Designing a minibinder against a gammaproteobacterial carrier domain-containing protein

Target, the carrier domain-containing protein from Gammaproteobacteria: MDDLLEQQLKQLLIRECDKEDDIDWQSIADDEPLFGAKSRVQMDSLDALQVSLALQQHYGVRIEGAKDGRKILASIADIAAFIRSQQ

Starting minibinder: SLIEDRERRADRLREHLREELSKYKDAKELKKRFRDIKDLFLDALEEEIEEIIEEHPDDGEELEELVEEILDLYWRTMKSMFDVIEEKIEELER

Co-folded model of the target and the binder:
Amino acid sequence: MDDLLEQQLKQLLIRECDKEDDIDWQSIADDEPLFGAKSRVQMDSLDALQVSLALQQHYGVRIEGAKDGRKILASIADIAAFIRSQQ
Amino acid sequence: SLIEDRERRADRLREHLREELSKYKDAKELKKRFRDIKDLFLDALEEEIEEIIEEHPDDGEELEELVEEILDLYWRTMKSMFDVIEEKIEELER
């Protein structure tokens, strides 16, 4: 697996969610949940929107369809799989 | 406060959106992009509200007030974004 993408996504996520002072991006596991009560990152609806804009800007991918958004953004692994599927 | 933090984040998001909008030359493309952005946000918000309700299983006036404040803040955020995007769409359609 090319984990360079996952490393880039962790850095992007932390930067876009303004968590640089709170979370070491290197400590984020690929399958770690990004939403919900058990998540350390604790993304909310504004974070989801911010990340989706960043994904379009940096990777040229768009999340289409309302019901898939948080599923695609559920973890770094999910985001990476989505990006690879759009290639 | 939490409400003030969300307002600052919404303002930053709106500024980022304005910068991205400068790249659009086709109103139809922008309308489609806006629909996708709106749908993503509303779906994520619905799930966020569901989680808050699950985390506060006690029925109560405080939970209702919290949910109403969140919905009002996020609606203001969306209205603010609508205004910016509509302005750009009008510009492109001239």

Every structure and outcome described here was a computational prediction, not a laboratory measurement.

Candidate 1. The binder mutations p.Asp36Arg and p.Asp43Glu together seemed to diminish predicted affinity greatly. On binder helix 2, Asp36 had rested against target Glu64 despite their shared negative charge, and Asp43 against target Ala66. The variant could not be placed reliably on the target, so its contacts offered no explanation. The starting design remained the current lead.

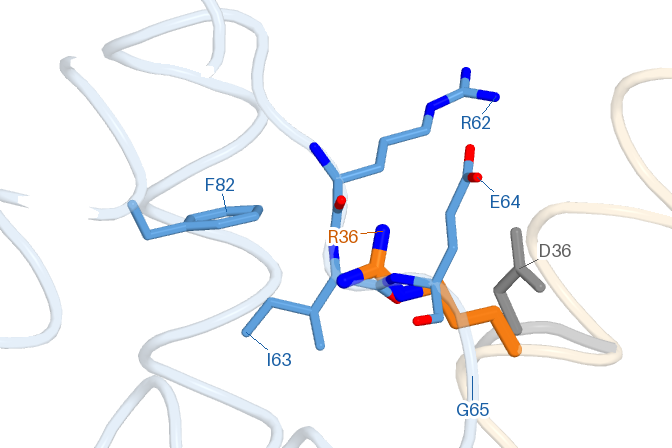
The p.Asp36Arg mutation laid onto the earlier pose, with the old side chain gray, the new one orange, and target residues including Arg62 and Glu64 blue. Here and below, any dashes link polar atoms that lie close in one sampled model; the text follows the consensus of the predictions, so the two can differ.

Candidate 2. With p.Ala10Val and p.Glu20Tyr, modelled engagement of the target waned sharply. Both sites lay on binder helix 1, where Ala10 had only grazed target Leu46, and Glu20 target Leu53 and Gln56. No dependable complex emerged. The larger side chains may have lacked room, but neither was tried alone.

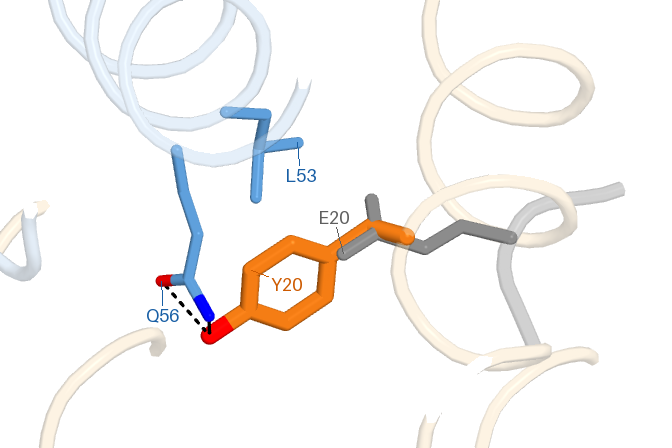
The p.Glu20Tyr mutation beside target Leu53 and Gln56.

Candidate 3. A double substitution in the binder, p.Phe41Ala with p.Thr77Ile, greatly weakened predicted binding. Binder Phe41 had covered target Ser45, Leu46 and Leu49, while binder Thr77, on helix 3, had just reached target Leu46. The new arrangement was uncertain. Removing an aromatic ring from a largely hydrophobic patch was a plausible cause, though the second mutation could also have contributed.

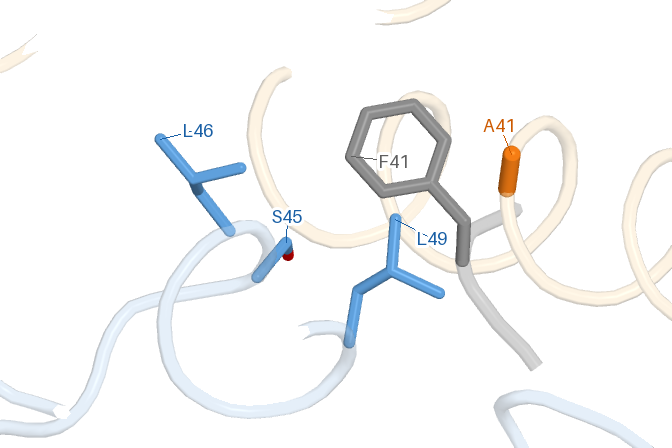
The p.Phe41Ala mutation with target Ser45, Leu46 and Leu49.

Candidate 4. Modelling p.Glu51Asp suggested essentially unchanged binding. Glu51, on binder helix 2, had formed a salt bridge with target Arg70. Aspartate, one carbon shorter, lost that bridge and merely brushed target Gly36, so the charge pair appeared to contribute little. The mutation was not carried forward.

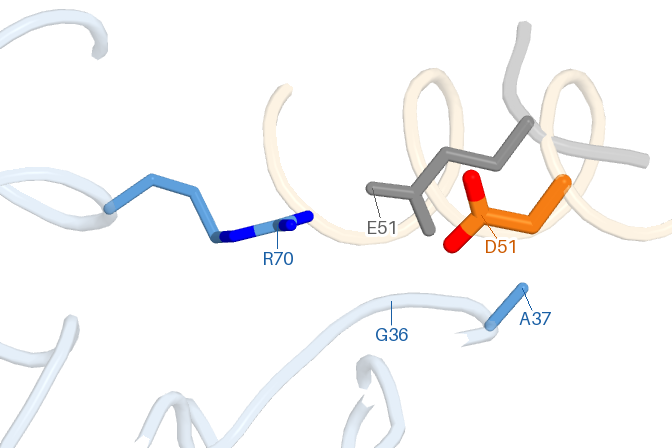
The p.Glu51Asp mutation near target Gly36, Ala37 and Arg70.

Candidate 5. Relative to the current lead, p.Tyr24Gly with p.Ala44Ser severely weakened the computed association. Tyr24, in a binder loop, had hydrogen-bonded to target Arg62, and binder Ala44, on helix 2, had nestled against target Ser45 and Arg70. Glycine may have loosened the loop, or serine may have buried an unpaired hydroxyl. Without a trustworthy complex, both ideas remained guesses.

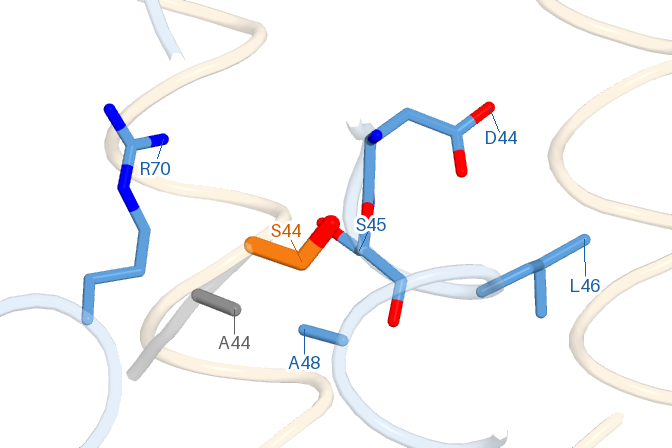
The p.Ala44Ser mutation on the earlier pose, near target Ser45, Ala48 and Arg70.

Candidate 6. The pair p.Asp43Glu and p.Glu47Val seemed to lower predicted affinity. Binder Glu43 kept the contact with target Ala66 and also reached target Lys67, hydrogen-bonding to its backbone. One turn along helix 2, Val47 still touched target Arg70 but could not replace glutamate's salt bridge. That loss may have outweighed the added contacts.

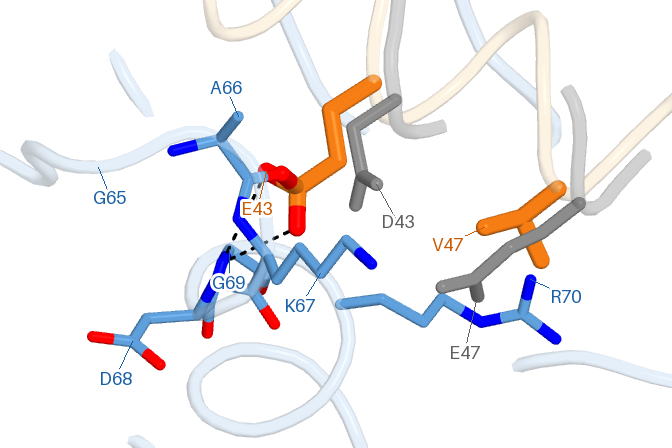
The p.Asp43Glu and p.Glu47Val mutations with target Ala66, Lys67 and Arg70.

Candidate 7. Predicted engagement of the target by the p.Arg33Lys variant fell steeply. Arg33, on binder helix 2, had lain against target Gln56 and Arg62, close to the latter's positive charge. Lysine preserved the charge yet gave no reliable placement, which suggested that side-chain shape mattered here. The contacts did not reveal how.

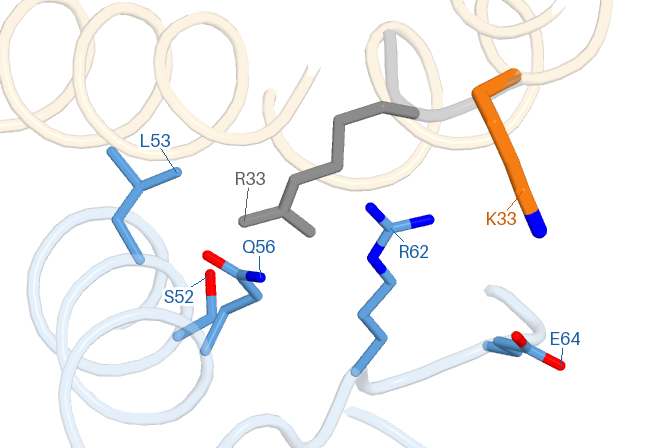
The p.Arg33Lys mutation on the earlier pose, near target Gln56 and Arg62.

Candidate 8. Two helix 2 mutations in the binder, p.Asp43Pro and p.Glu47Gln, weakened modelled binding. Binder Pro43 still met target Ala66, while binder Gln47 offered target Arg70 a hydrogen bond in place of a salt bridge. Either the lost charge or proline's tendency to disrupt helices could have been responsible.

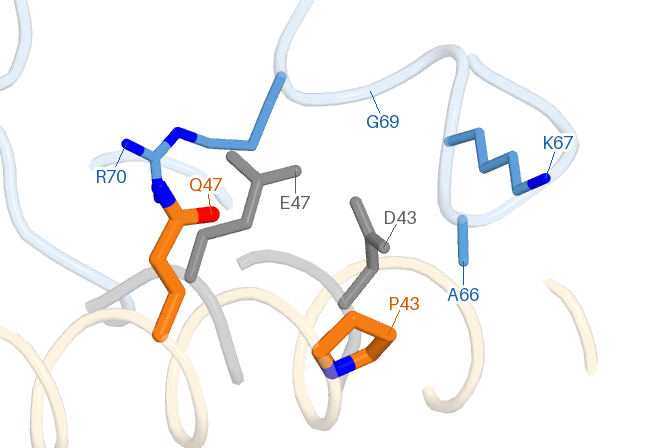
The p.Asp43Pro and p.Glu47Gln mutations beside target Ala66 and Arg70.

Candidate 9. Modelling p.Arg9Thr with p.Thr77Phe suggested much poorer binding. Arg9, on binder helix 1, had formed salt bridges with target Asp44 and Asp47 and leaned on target Leu46, which binder Thr77 had only skimmed. The variant found no convincing position. Short, neutral threonine could not have made those bridges, and phenylalanine might have crowded target Leu46, but their effects were not separated.

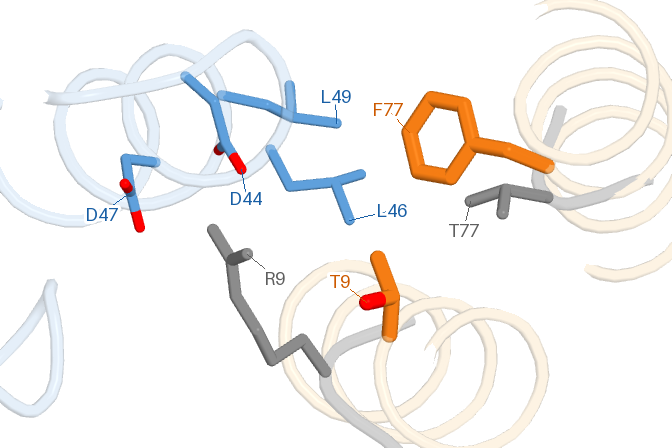
The p.Arg9Thr and p.Thr77Phe mutations on the earlier pose, with target Asp44, Leu46 and Asp47.

Candidate 10. Relative to the current lead, p.Asp36Glu strengthened the predicted association. Like the aspartate before it, binder Glu36 lay near the negative charge of target Glu64, but it also formed a salt bridge with target Arg62. The extra reach apparently more than compensated for a lost bridge between binder Lys32 and target Glu64. This candidate became the current lead.

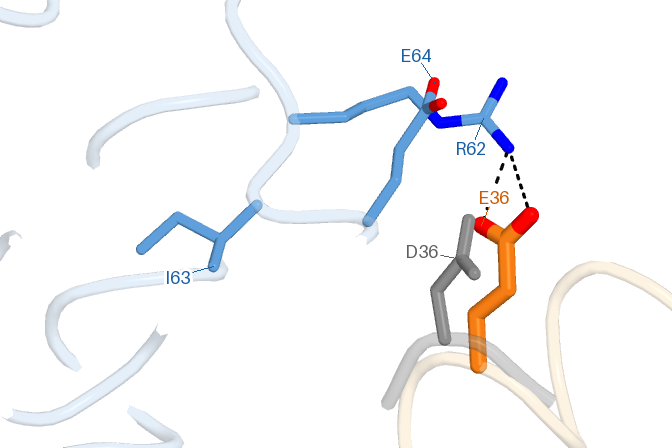
The p.Asp36Glu mutation with target Arg62, Ile63 and Glu64.

Candidate 11. The mutation p.Glu48Leu seemed to diminish computed affinity. Glu48, on binder helix 2, had touched target Asp44 and hydrogen-bonded to both the backbone and side chain of target Ser45. Leucine lay against target Asp44 and Leu46 instead, and the binder shifted. The hydrogen bonds had probably helped position it in a way that hydrophobic contact could not.

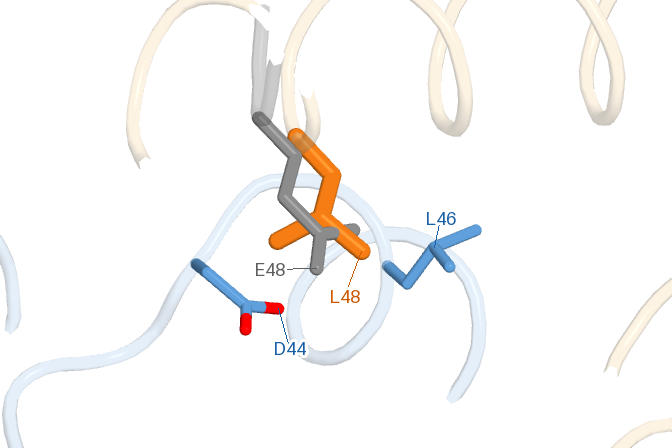
The p.Glu48Leu mutation near target Asp44 and Leu46, with the old binder laid onto the new pose.

Candidate 12. Modelled engagement of the target by the p.Asp39Leu variant waned. Asp39, on binder helix 2, had scarcely reached target Ala66, whereas leucine made fuller contact with it. Binder Glu46 also gained a salt bridge with target Lys67. These changes looked favorable and did not explain the result.

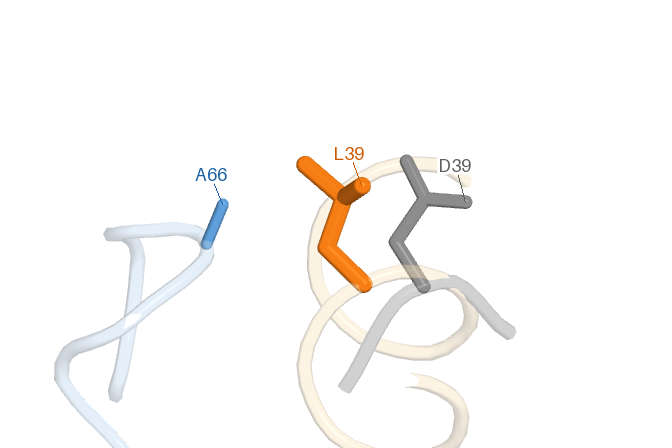
The p.Asp39Leu mutation beside target Ala66.

Candidate 13. A paired change in the binder, p.Arg12Lys with p.Ala44Val, strengthened predicted binding. On helix 1, binder Arg12 had hydrogen-bonded to the backbone of target Arg15, while lysine only grazed target Gln50. Binder Val44 kept alanine's contacts with target Ser45 and Arg70 and added target Phe35, Asp44 and Ala48. Elsewhere, binder Glu20 and Arg33 gained hydrogen bonds to target Gln56, and binder Glu47 lost its salt bridge with target Arg70. Fuller packing by valine was a plausible explanation, though it was not isolated. Both mutations entered the current lead.

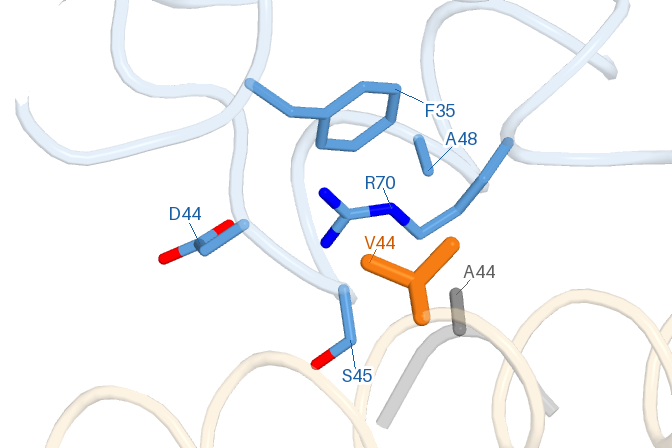
The p.Ala44Val mutation among target Phe35, Asp44, Ser45, Ala48 and Arg70.

Candidate 14. Modelling p.Tyr24Asp suggested poorer binding. The binder's loop tyrosine had lightly touched target Gln56 and Arg62, whereas aspartate made no lasting contact. Binder Glu20 lost its hydrogen bond to target Gln56, although binder Lys12 gained a salt bridge with target Asp18. The ring may have supported this region more than its light contacts implied.

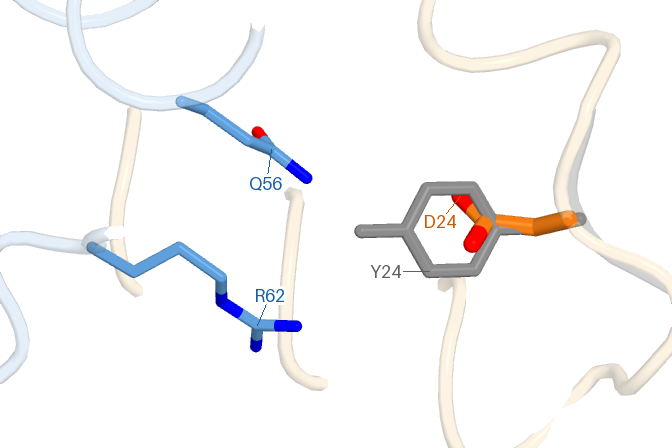
The p.Tyr24Asp mutation near target Gln56 and Arg62.

Candidate 15. Relative to the current lead, p.Lys12Leu with p.His16Phe greatly weakened the expected association. On binder helix 1, His16 had hydrogen-bonded to target Gln50, which binder Lys12 had brushed. No reliable complex was obtained. Two hydrophobic replacements may have suited this partly polar surface badly, but neither could be blamed individually.

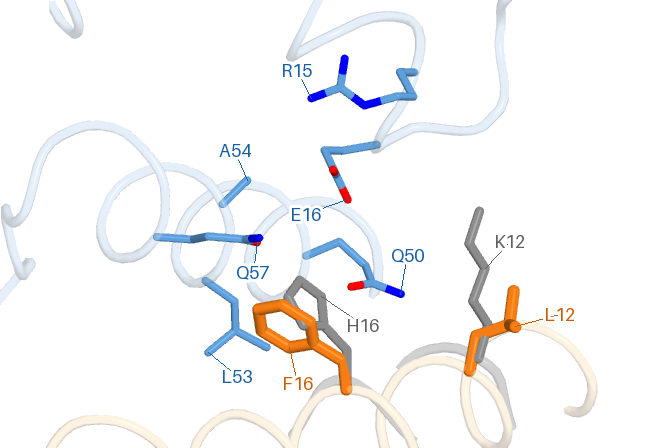
The p.Lys12Leu and p.His16Phe mutations on the earlier pose, near target Glu16, Gln50 and Gln57.

Candidate 16. Together, p.Tyr24Phe and p.Glu36Arg seemed to reduce predicted affinity drastically. Binder Tyr24 had only skimmed target Gln56 and Arg62, while binder Glu36 had formed a salt bridge with the latter. The new contacts were uncertain, but reversing that charge could have turned attraction into repulsion. Arginine at binder position 36 had also featured in candidate 1, though neither candidate tested it alone.

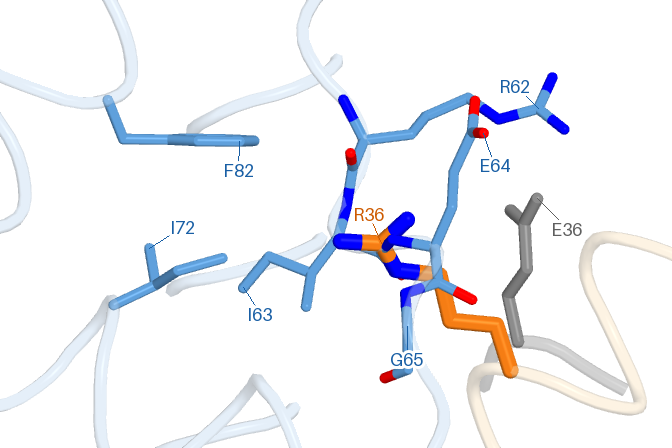
The p.Glu36Arg mutation on the earlier pose, with target Arg62 and Glu64.

Candidate 17. With p.Arg9Lys and p.Arg33Ile, computed engagement of the target intensified. Binder Lys9 retained the salt bridges to target Asp44 and Asp47 and the contact with target Leu46, and now also pressed against target Asp47. Binder Ile33 stayed against target Arg62 without the like-charge pairing, but gave up a hydrogen bond to target Gln56. Along helix 1, binder Arg6, Lys12 and His16 gained interactions with target Leu46, Asp18 and Gln50, respectively. A better-seated helix or reduced repulsion could have helped. Both mutations joined the current lead.

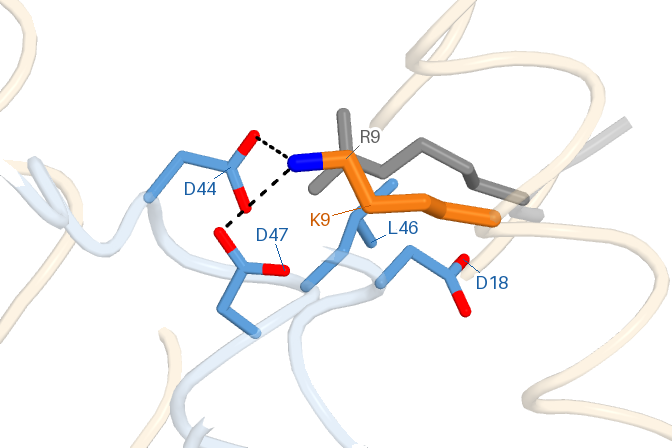
The p.Arg9Lys mutation with target Asp18, Asp44, Leu46 and Asp47.

Candidate 18. A reversion in the binder, p.Lys9Arg, greatly weakened predicted binding. Arginine kept the salt bridges but lost the close fit against target Asp47. Binder His16 no longer rested on target Gln50, and target Ser45 lost both its hydrogen bond with the backbone of binder Leu45 and its contact with binder Tyr74. This single mutation showed that lysine was preferred, at least alongside binder Ile33, perhaps because its smaller end group let the surfaces settle together.

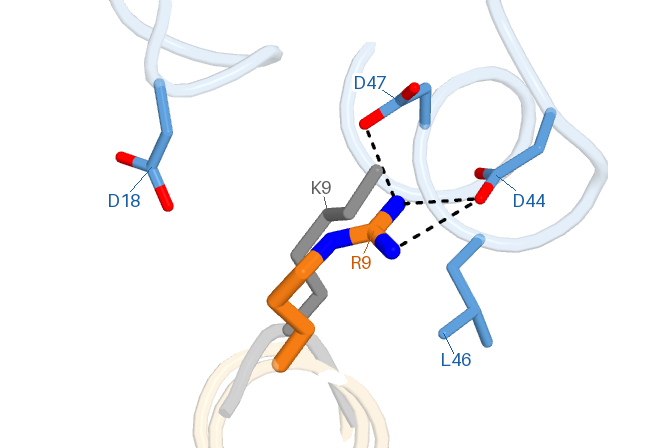
The p.Lys9Arg mutation with target Asp18, Asp44, Leu46 and Asp47.

Candidate 19. Modelling p.Asp5Lys with p.Glu47Arg suggested poorer binding. Asp5, on binder helix 1, had made no steady contact, whereas lysine formed a salt bridge with target Asp22 but also approached the positive target Lys19. Binder Arg47 lay against target Arg70, as glutamate had, and binder Arg8 lost its bridge to target Asp18. Added positive charge near basic target residues may have been costly at either site.

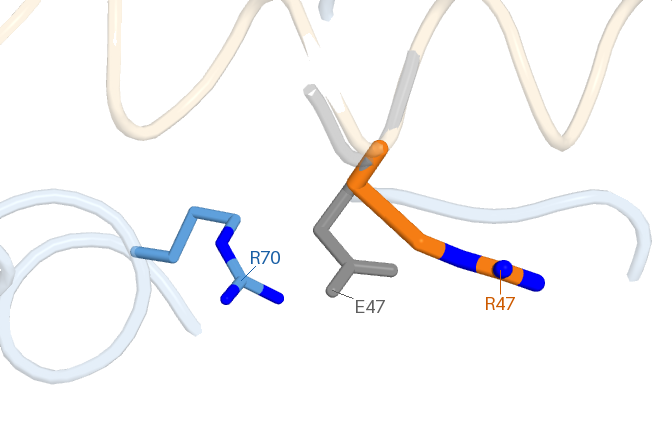
The p.Glu47Arg mutation beside target Arg70.

The best design overall was candidate 17, which carried p.Arg9Lys, p.Arg12Lys, p.Arg33Ile, p.Asp36Glu and p.Ala44Val. It was predicted to bind far better than the starting design, and its interface was modelled with confidence.

Final minibinder: SLIEDRERKADKLREHLREELSKYKDAKELKKIFREIKDLFLDVLEEEIEEIIEEHPDDGEELEELVEEILDLYWRTMKSMFDVIEEKIEELER

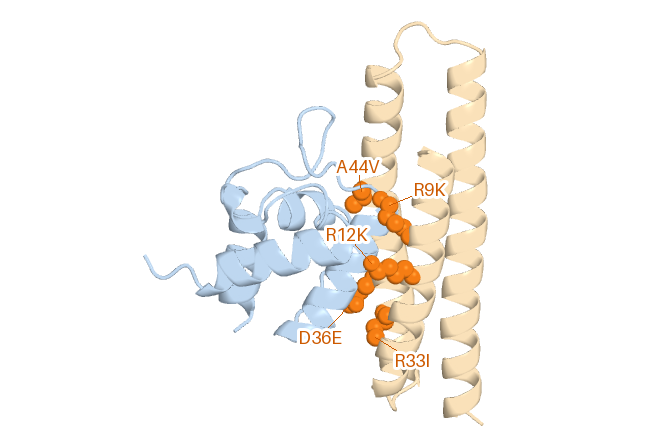
The whole final complex, with the target pale blue, the binder pale orange, and the side chains that differ from the start as orange spheres.

The predictions favored a binder with a hydrophobic center and charged partners around it. Binder Leu13, Ile37, Leu40, Phe41, Met78 and Met81 gathered around target Leu49, while binder Val44 fitted against target Phe35, Ser45 and Ala48. Among these positions, only 41 and 44 were varied, always with another mutation, and the preferred designs had an aromatic ring at 41 and a small, branched hydrophobic residue at 44. Beside them, binder position 48 favored a glutamate able to hydrogen-bond to target Ser45.

Around that center, side-chain length and shape mattered along with charge. The clearest predicted preferences were lysine over arginine at binder position 9, facing target Asp44 and Asp47, and glutamate over aspartate at position 36, reaching target Arg62. Less direct evidence supported polar residues at binder positions 12 and 16, glutamate at 47, and isoleucine at 33 when paired with Lys9. The salt bridge from binder position 51 appeared dispensable.

The predictions disfavored binder lysine at 33, leucine at 39 or 48, and aspartate in place of Tyr24. Arginine at 36 and bulkier residues at 10, 20 or 77 appeared only in double mutants that fared far worse, so they warranted caution. Extra contacts alone did not guarantee better predicted binding.